# A nanobody against fructose-bisphosphate aldolase

The target is fructose-bisphosphate aldolase from a Pseudomonadota bacterium, possibly a single domain of it.

Target sequence: MTTLDLENGRLTDDSVETLRQHTDMLACQCPGKLLEILDSIRSFTDYSNSCIVQYPADAQTHVWLRTAAQNLDKLLCGTVMQLARMEGFVDDNNQLIPRAK

Starting nanobody, numbered sequentially along the chain: QVQLVESGGGLVQAGDSLRLSCAASGRILRRYYDGWFRQALGKEREFVAVIITSIGFTYYTDSVKGRFTISRDNAKNTVYLQMNSLKPEDTAVYYCARLSLMDNDEFYLPEEYNYWGQGTQVTVSS

Computed backbone of the complex, before any changes:
């Protein structure tokens, strides 16, 4: 039984990959679409990290943008996890429920 | 769990080139920072180069800019450090490292990295 882990309200990258592998087997594409949005948010966070180092005169602005992206990340992770529970493939303990078929 | 193994070190003459490889094994993720650090005898481990795999951003310490190139082969899960125009000052043990933590802009600090290889010696003679 695989448990999905969150740190500061955000799914770990390992848990995102685990969840993506499970959502690829689902008929409903909504969880997969949300994970695509999450990928974009995290890519922006990585870009912001590079900008903080590359453009130190504007670092404060990029730190603010990174914080905004982190808040979007938390909201989306909460949405994904709630959808997963509503669809029945994650339980109340954040454990993936294997598809028997 | 990631294991990193460096290779490609050796003894070369000033002006020569070497390519270091760092093969990673274990769980493959989409987002991480792969870095090269080096430690000369009697010195602290210092940052050399990093690649942010999700966006392809590369960054180098000033002393190697224009001479060293970090790159990655995703199919082989391997990161490379191409070292051109080597100088005696480049003599060191070179380490690859991986940082998997989110929200980290301090990728030039060795203490931030979660996984380390065992190192490969590069010696550049005059």
């Amino acid at each position: 039984m695989t448990t999905l882990d969150l740190e500061n309200g955000r799914l770990t990258d390992d848990s995102v990959e685990t969840l993506r592998q499970h959502t690829d087997m689902l008929a409903c594409q909504c969880p997969g679409k949300l994970l695509e949005i999450l990928d974009s948010i995290r890519s922006f966070t990585d870009y912001s990290n590079s900008c903080i180092v590359q453009y130190p005169a504007d670092a404060q602005t990029h730190v603010w943008l990174r914080t905004a992206a982190q808040n979007l990340d938390k909201l989306l992770c909460g949405t994904v996890m709630q959808l997963a529970r509503m669809e029945g493939f994650v339980d109340d303990n954040n454990q993936l429920i294997p598809r028997a078929k | 769990q990631v294991q990193l193994v460096e290779s490609g070190g050796g003894l070369v003459q000033a002006g020569d080139s070497l390519r270091l490889s760092c093969a990673a094994s274990g769980r493959i993720l989409r987002r991480y920072y792969d870095g090269w650090f080096r430690q000369a005898l009697g010195k602290e481990r210092e940052f050399v180069a990093v690649i942010i795999t999700s966006i392809g951003f590369t960054y180098y310490t000033d002393s190697v800019k224009g001479r060293f190139t970090i790159s990655r082969d995703n199919a082989k899960n391997t990161v490379y450090l191409q070292m051109n125009s080597l100088k005696p000052e480049d003599t060191a043990v070179y380490y690859c490292a991986r940082l998997s933590l989110m929200d980290n802009d301090e990728f030039y600090l060795p203490e931030e990295y979660n996984y380390w290889g065992q190192g490969t010696q590069v010696t550049v003679s005059s």

All structures and binding effects described here are computed, and none has been measured in the laboratory.

## The CDR1 loop

The first candidate carries L29S, replacing a CDR1 leucine that rests against target D13 and D14. With serine in place, predicted binding stays about level. S29 only grazes target D13 and E17, while binder R27 loses its hydrogen bond to the target's D14 backbone and binder R30 its salt bridge to target E17. These contacts appear dispensable here. The starting design remains the reference, the best design so far, on which each candidate is built.

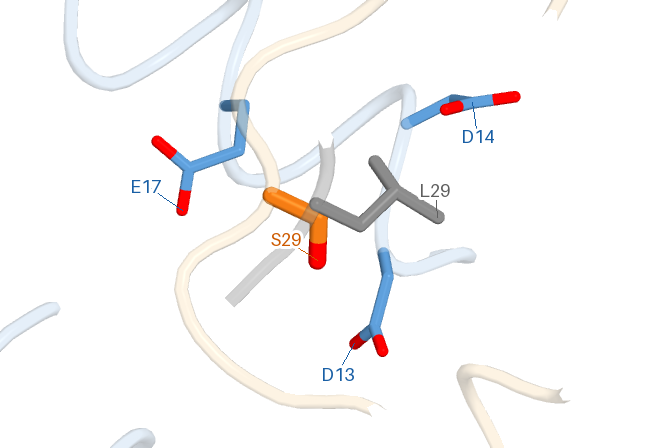
L29S beside target D13, D14 and E17, with the old side chain gray, the new one orange and target residues blue. Dashes in these pictures mark polar contacts in a single prediction; some don't hold up in repeat predictions, and the text doesn't count them.

Next, L29F enlarges the same leucine, and N114D changes a CDR3 residue with no lasting target contact. The pair is predicted to reduce affinity. The complex cannot be modelled reliably, so contacts offer no explanation, and neither substitution can be singled out.

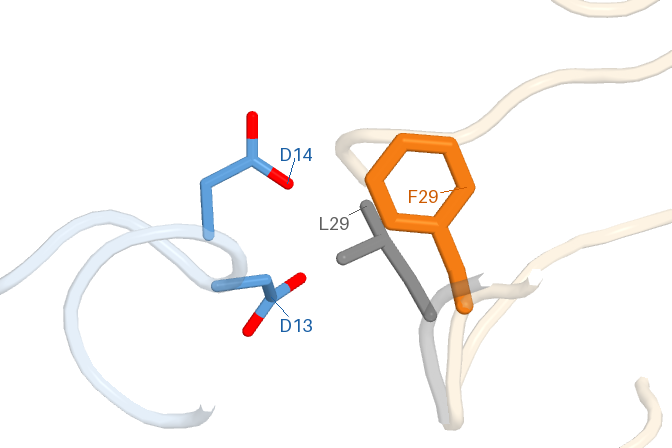
L29F with target D13 and D14.

R30F replaces an arginine that forms salt bridges with target E17 and D39 while lying against the like-charged target R20. Next to the reference, this variant is predicted to bind far worse. No dependable binding geometry emerges. Presumably a phenyl ring is a poor match for so charged a patch.

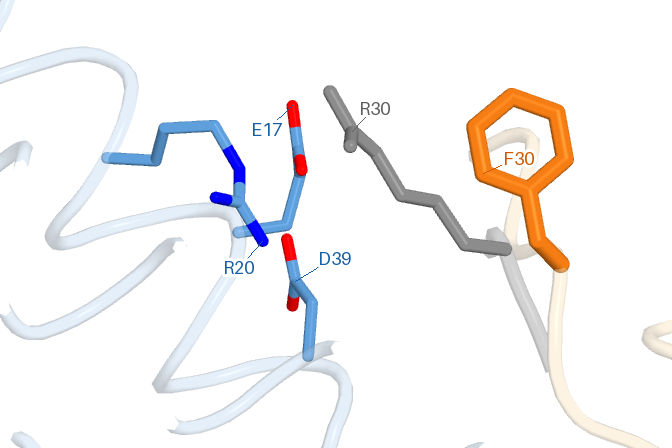
R30F with target E17, R20 and D39.

## Around target D13 and D46

S54V removes a CDR2 hydroxyl that hydrogen-bonds to target D46, and L101N replaces a CDR3 leucine with no persistent partner on the target. Assessed for binding, the variant is predicted to hold more strongly than the reference, and both substitutions are carried forward. V54 sits against target S43, while N101 meets target T12 and D13 and makes backbone-mediated hydrogen bonds with the latter. Binder F57 also gains contact with target V53, and the binder's D105 backbone bonds to target N49. The new polar anchor at 101 is a plausible cause, but valine's share cannot be separated from it.

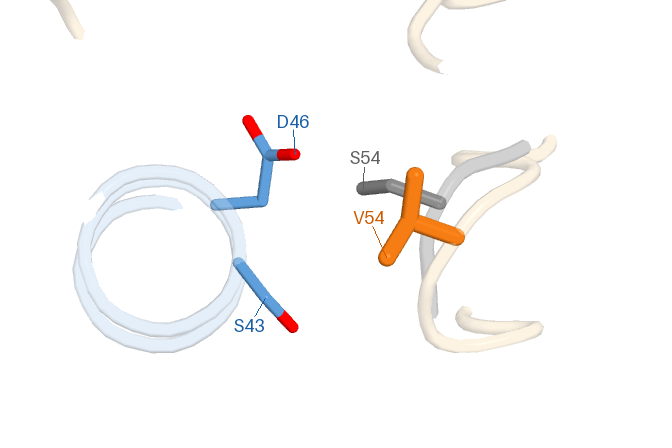
S54V with target S43 and D46.

M102G removes a CDR3 methionine that, in this reference, only brushes target D46 and N49. With glycine there, predicted binding rises, and this candidate becomes the reference. G102 has no stable target contact, so the gain seems indirect: the loop may settle more easily with a flexible residue in place of a bulky, little-used one.

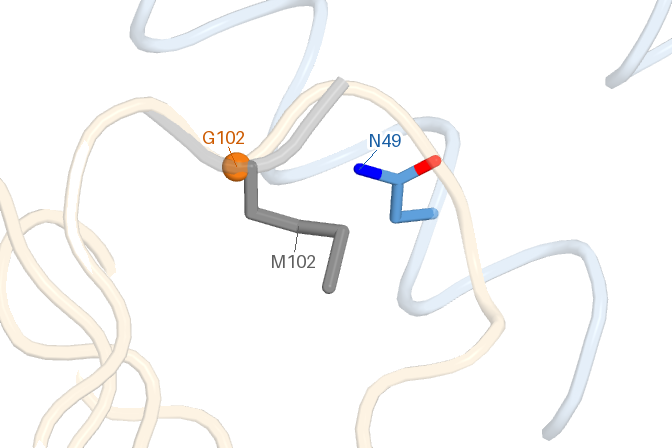
M102G near target N49.

R31G strips away a CDR1 arginine that lies against target D13 and R42 and pairs with the carboxylates of target D13 and D46. For the complex, this is computed to be a strongly affinity-reducing change. The nanobody can no longer be placed with confidence. The arginine probably ties these acidic sites together, and glycine may also loosen the loop.

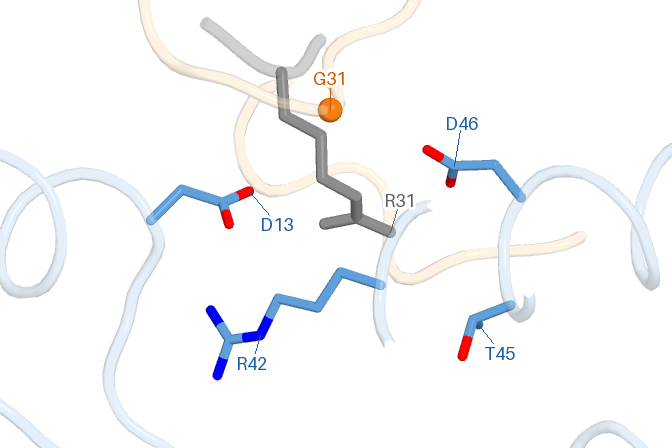
R31G, laid onto the earlier design's pose, with target D13, R42, T45 and D46.

## The patches at target N49 and D14

N104S changes a CDR3 residue whose backbone hydrogen-bonds to target N49, and F107W enlarges a ring resting on target V53. Compared with the reference, the variant is predicted to bind about equally well, and it is not retained. S104 keeps the backbone bond. W107 touches target V53 and N49 and bonds to the latter's backbone, while binder R31 and N101 lose some contacts around target D13. Gains and losses may cancel.

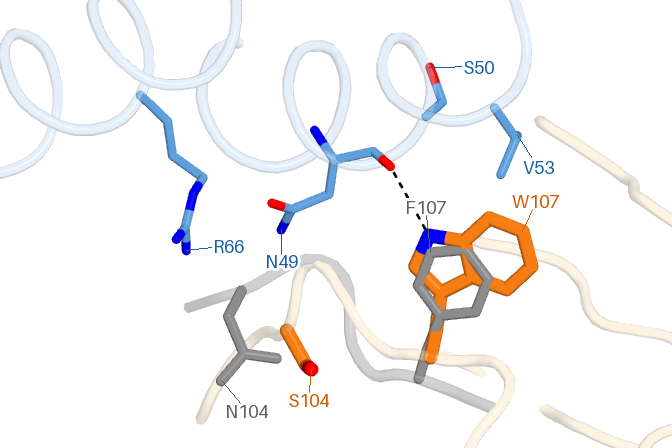
F107W and N104S with target N49, S50, V53 and R66.

N104T alone replaces that same asparagine beside target N49. Here the modelled binding is stronger than the reference's, and threonine is carried forward. The backbone bond persists, and binder N101 trades a hydrogen bond with target D13 for one to the target's D14 backbone. Binder F57 leaves target V53, and binder D103 loses a bond to target Q70. These mixed changes do not clearly explain the gain, though a small, branched, polar residue may shape the loop favorably.

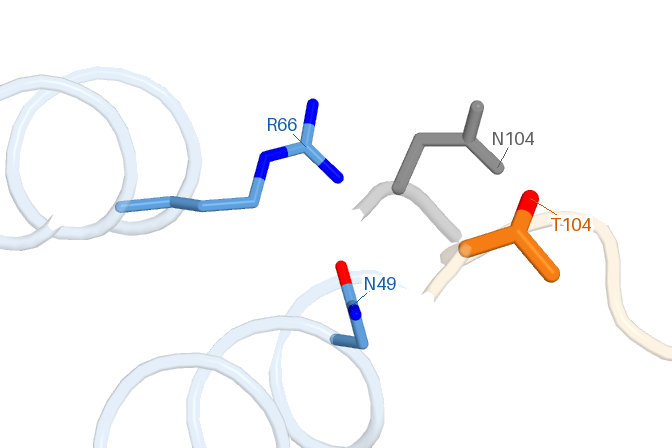
N104T with target N49 and R66.

L29S returns at the leucine touching target D13 and D14, now with F57Y, which adds a hydroxyl to a CDR2 ring lying on target S50 and Q54. With both in place, predicted binding falls. S29 keeps its neighbors and adds a backbone bond to target D14, whereas Y57 retains only target S50. Since L29S was roughly neutral earlier, suspicion falls on the tyrosine, although the background has changed.

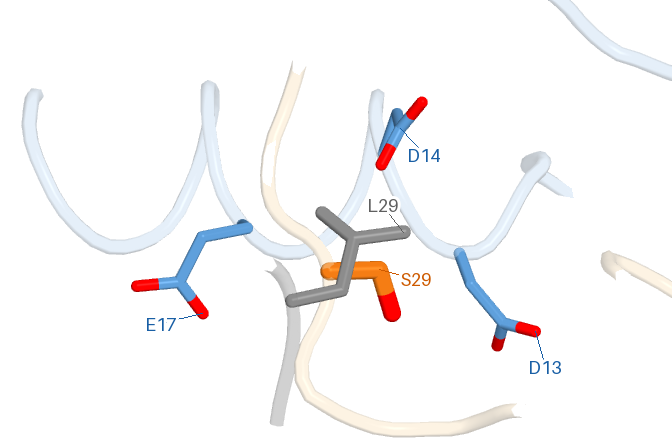
L29S with target D13, D14 and E17.

T104I exchanges the threonine, bonded through its backbone to target N49, for a larger, nonpolar residue. The change is predicted to reduce affinity greatly. That bond survives, and although binder I55 loses touch with target Y47, other contacts form, so the size of the loss is not well explained. Isoleucine is branched like threonine, which suggests that small size or polarity matters here.

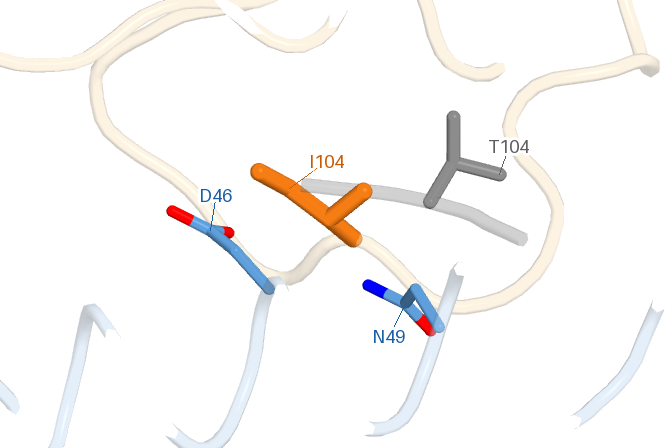
T104I with target D46 and N49.

The next candidate combines L29F, at the contact with target D13 and D14, and T104S, at the backbone bond to target N49. Set against the reference, it is expected to bind worse. S104 preserves the bond, but F29 touches only target D14, and binder R27 loses its hydrogen bond to target T18. Both candidates containing F29 fare poorly, hinting that the ring fits badly, though losing threonine's methyl group could also contribute.

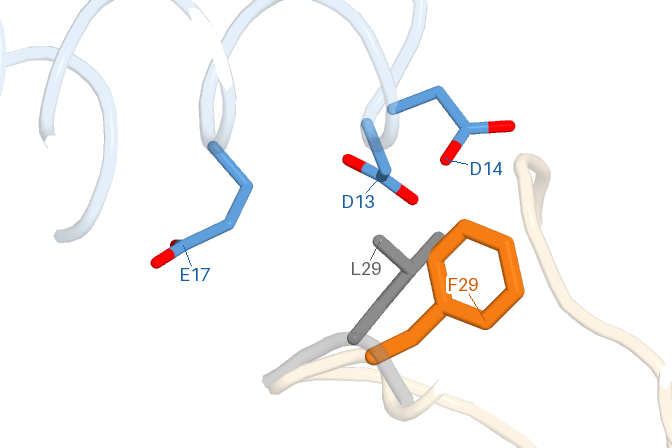
L29F with target D13, D14 and E17.

## The charged surface under CDR1 and CDR2

R31Y replaces the arginine bridging target D13 and D46, and V54L lengthens the side chain on target S43. In the prediction, this variant binds the target less strongly than the reference. Y31 lies against target D13, V16, D39 and R42 and hydrogen-bonds to target R20 and D39, while L54 reaches target R42 as well as S43. The broader contact may fail to repay the lost salt bridges, although the leucine's effect is not isolated.

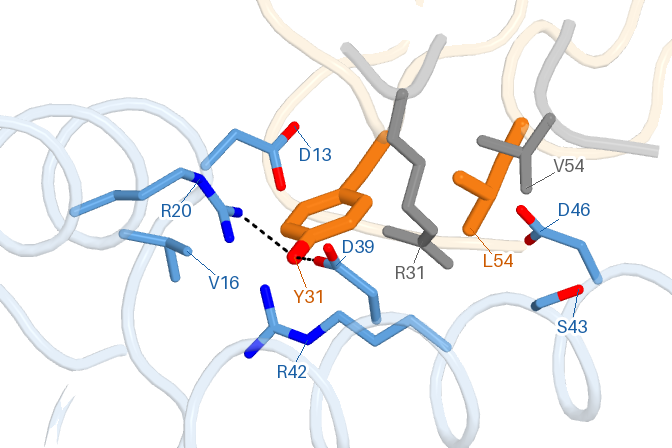
R31Y and V54L with target D13, V16, R20, D39, R42, S43 and D46.

R30L removes the arginine paired with target E17, while I55R puts a charge where isoleucine rests on target D46 and Y47. With these substitutions, computed binding falls steeply. L30 touches target D39 but cannot form a salt bridge, and R55 finds no lasting partner despite the nearby acid. The loss resembles that with R30F, though either substitution could be costly.

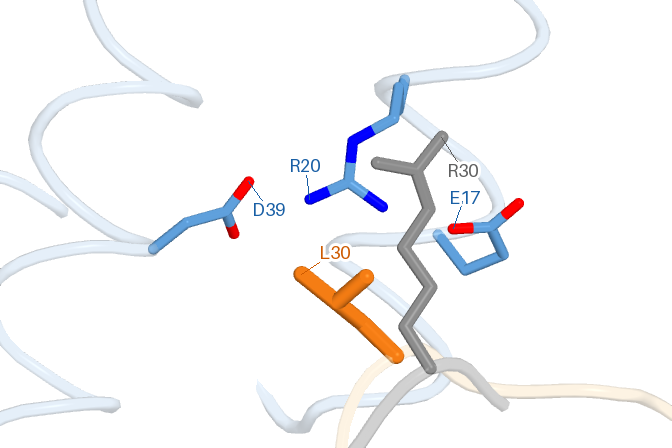
R30L with target E17, R20 and D39.

## Along the target helix from D46 to V53

F107H puts a smaller, more polar ring in place of the phenylalanine on target V53. The substitution is modelled as affinity-reducing. H107 still touches that valine, but binder T104 loses its backbone bond to target N49. Histidine is probably a poorer partner for this hydrophobic spot.

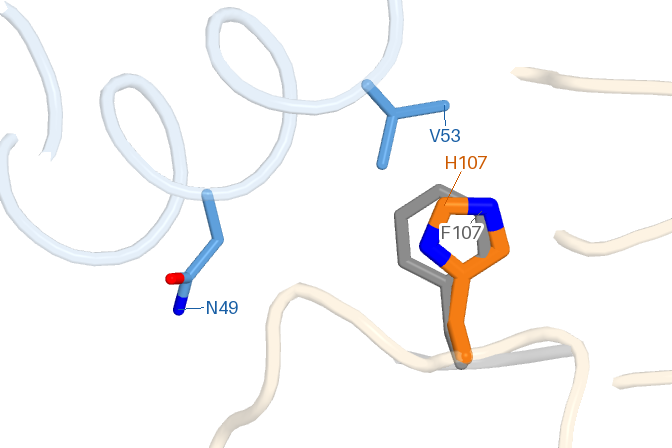
F107H with target N49 and V53.

Y33H changes a CDR1 tyrosine that leans on target D46 and hydrogen-bonds to it and to target N49. Alongside it, Y59L changes a CDR2 tyrosine on target V53. Next to the reference, the variant is predicted to bind far worse. L59 maintains its contact, but H33 merely skims target D46, and binder D105 loses its backbone bond to target N49. The missing hydrogen bonds are the likelier cause, though Y59L may contribute.

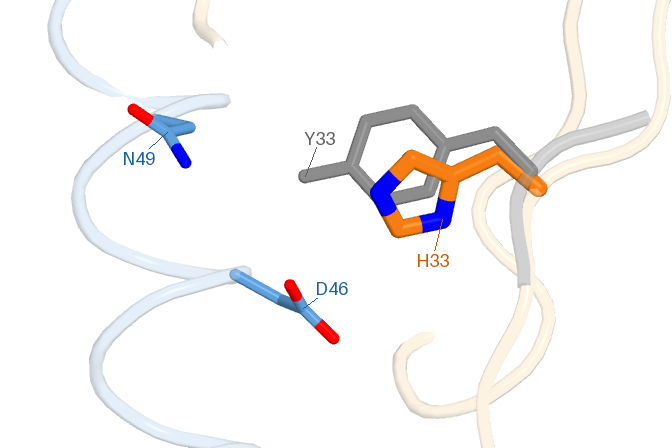
Y33H with target D46 and N49.

L29V shortens the leucine on target D13 and D14, and Y33G deletes the side chain bonded to target D46 and N49. The computed binding is much weaker than the reference's. There is no trustworthy arrangement of the complex to inspect. The result fits an important role for binder Y33, but again that residue is not changed alone.

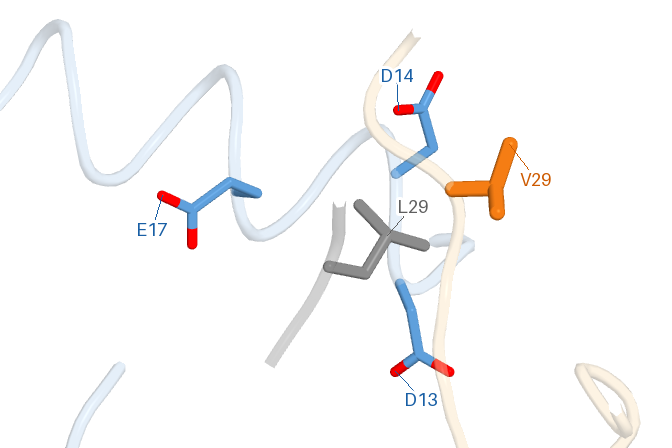
L29V, laid onto the earlier design's pose, with target D13, D14 and E17.

R31N substitutes a short, neutral amide for the arginine spanning target D13 and D46. With asparagine in place, predicted binding drops. N31 hydrogen-bonds to target D46 but no longer reaches target D13, and binder R30 switches its salt bridge from target E17 to D39. Together with the glycine and tyrosine variants, this suggests that polar contacts only partly replace arginine's reach and charge.

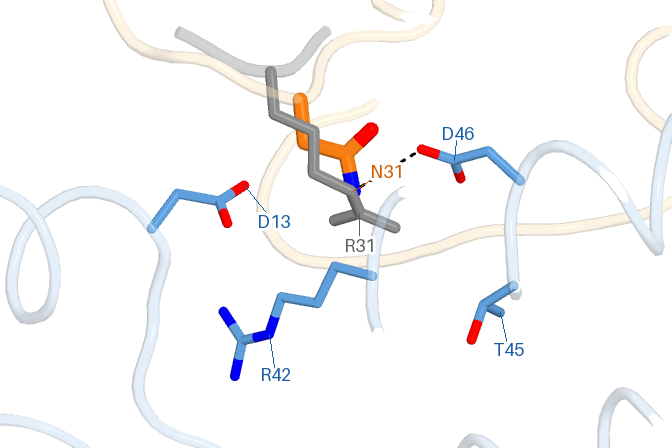
R31N with target D13, R42, T45 and D46.

I52W enlarges the binder's CDR2 isoleucine lying against target D46. The change is predicted to be roughly affinity-neutral and is not kept. W52 spreads over target D46, N49 and S50, but binder Y33 and T104 lose their bonds to target N49, and binder I55 leaves target Y47. The added surface seems to be offset by what it displaces.

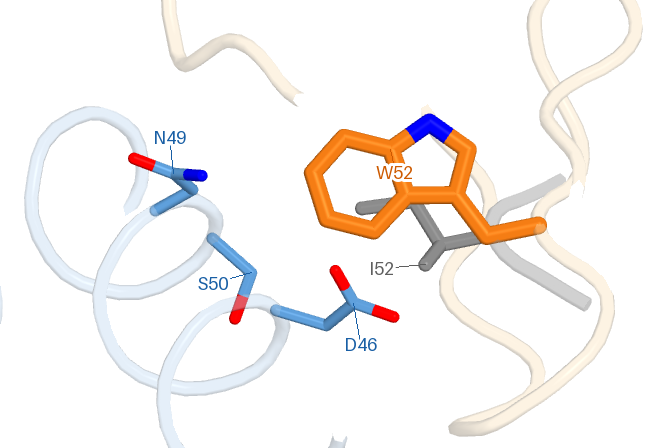
I52W with target D46, N49 and S50.

F107I swaps the ring on target V53 for an aliphatic side chain. Relative to the reference, the variant is expected to bind about as well, so the reference stands. I107 preserves the contact. With isoleucine tolerated, tryptophan tolerated in a pair and histidine disfavored, hydrophobicity appears to matter more here than aromaticity.

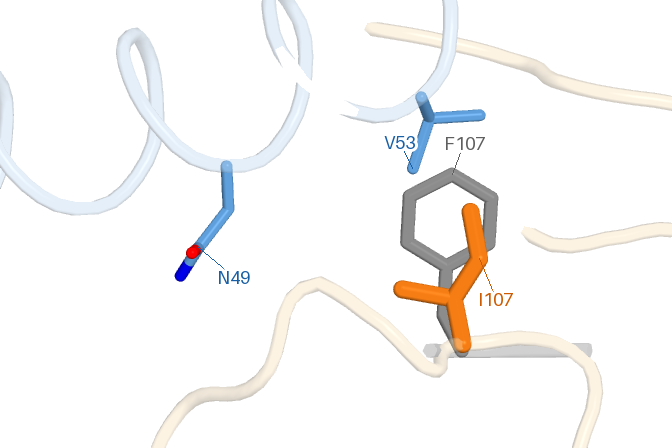
F107I with target N49 and V53.

## The whole interface

The best design carries S54V, L101N, M102G and N104T. It is predicted to bind far better than the starting nanobody, and its interface is modelled with confidence.

Final sequence: QVQLVESGGGLVQAGDSLRLSCAASGRILRRYYDGWFRQALGKEREFVAVIITVIGFTYYTDSVKGRFTISRDNAKNTVYLQMNSLKPEDTAVYYCARLSNGDTDEFYLPEEYNYWGQGTQVTVSS

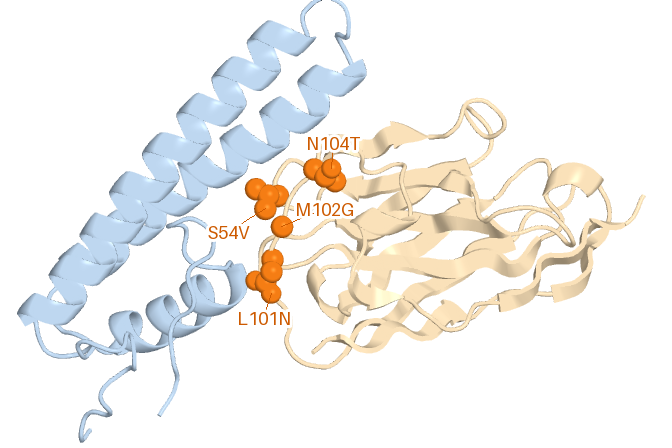
The whole final complex, with the target pale blue, the binder pale orange and side chains that differ from the start as orange spheres.

The predictions favor a binder that meets this target's acids with long, positive side chains: R30 for target E17, and R31 for target D13 and D46. They also favor keeping binder Y33, which hydrogen-bonds to target D46 and N49, though that evidence comes from paired substitutions. Around these polar anchors, binder I52, V54, I55, F57 and Y59 cover the target helix from S43 to Q54, and binder position 107 suits a hydrophobic side chain against target V53.

In CDR3, the predictions favor glycine at 102 and threonine at 104, along with an asparagine at 101, introduced together with V54, that bonds to the target backbone at D13 and D14. They argue against removing the charge at binder positions 30 or 31, shortening Y33, or placing isoleucine at 104 or histidine at 107, and more tentatively against phenylalanine at 29 or tyrosine at 57. Tryptophan at binder positions 52 or 107 adds contact but brings no predicted gain in these candidates.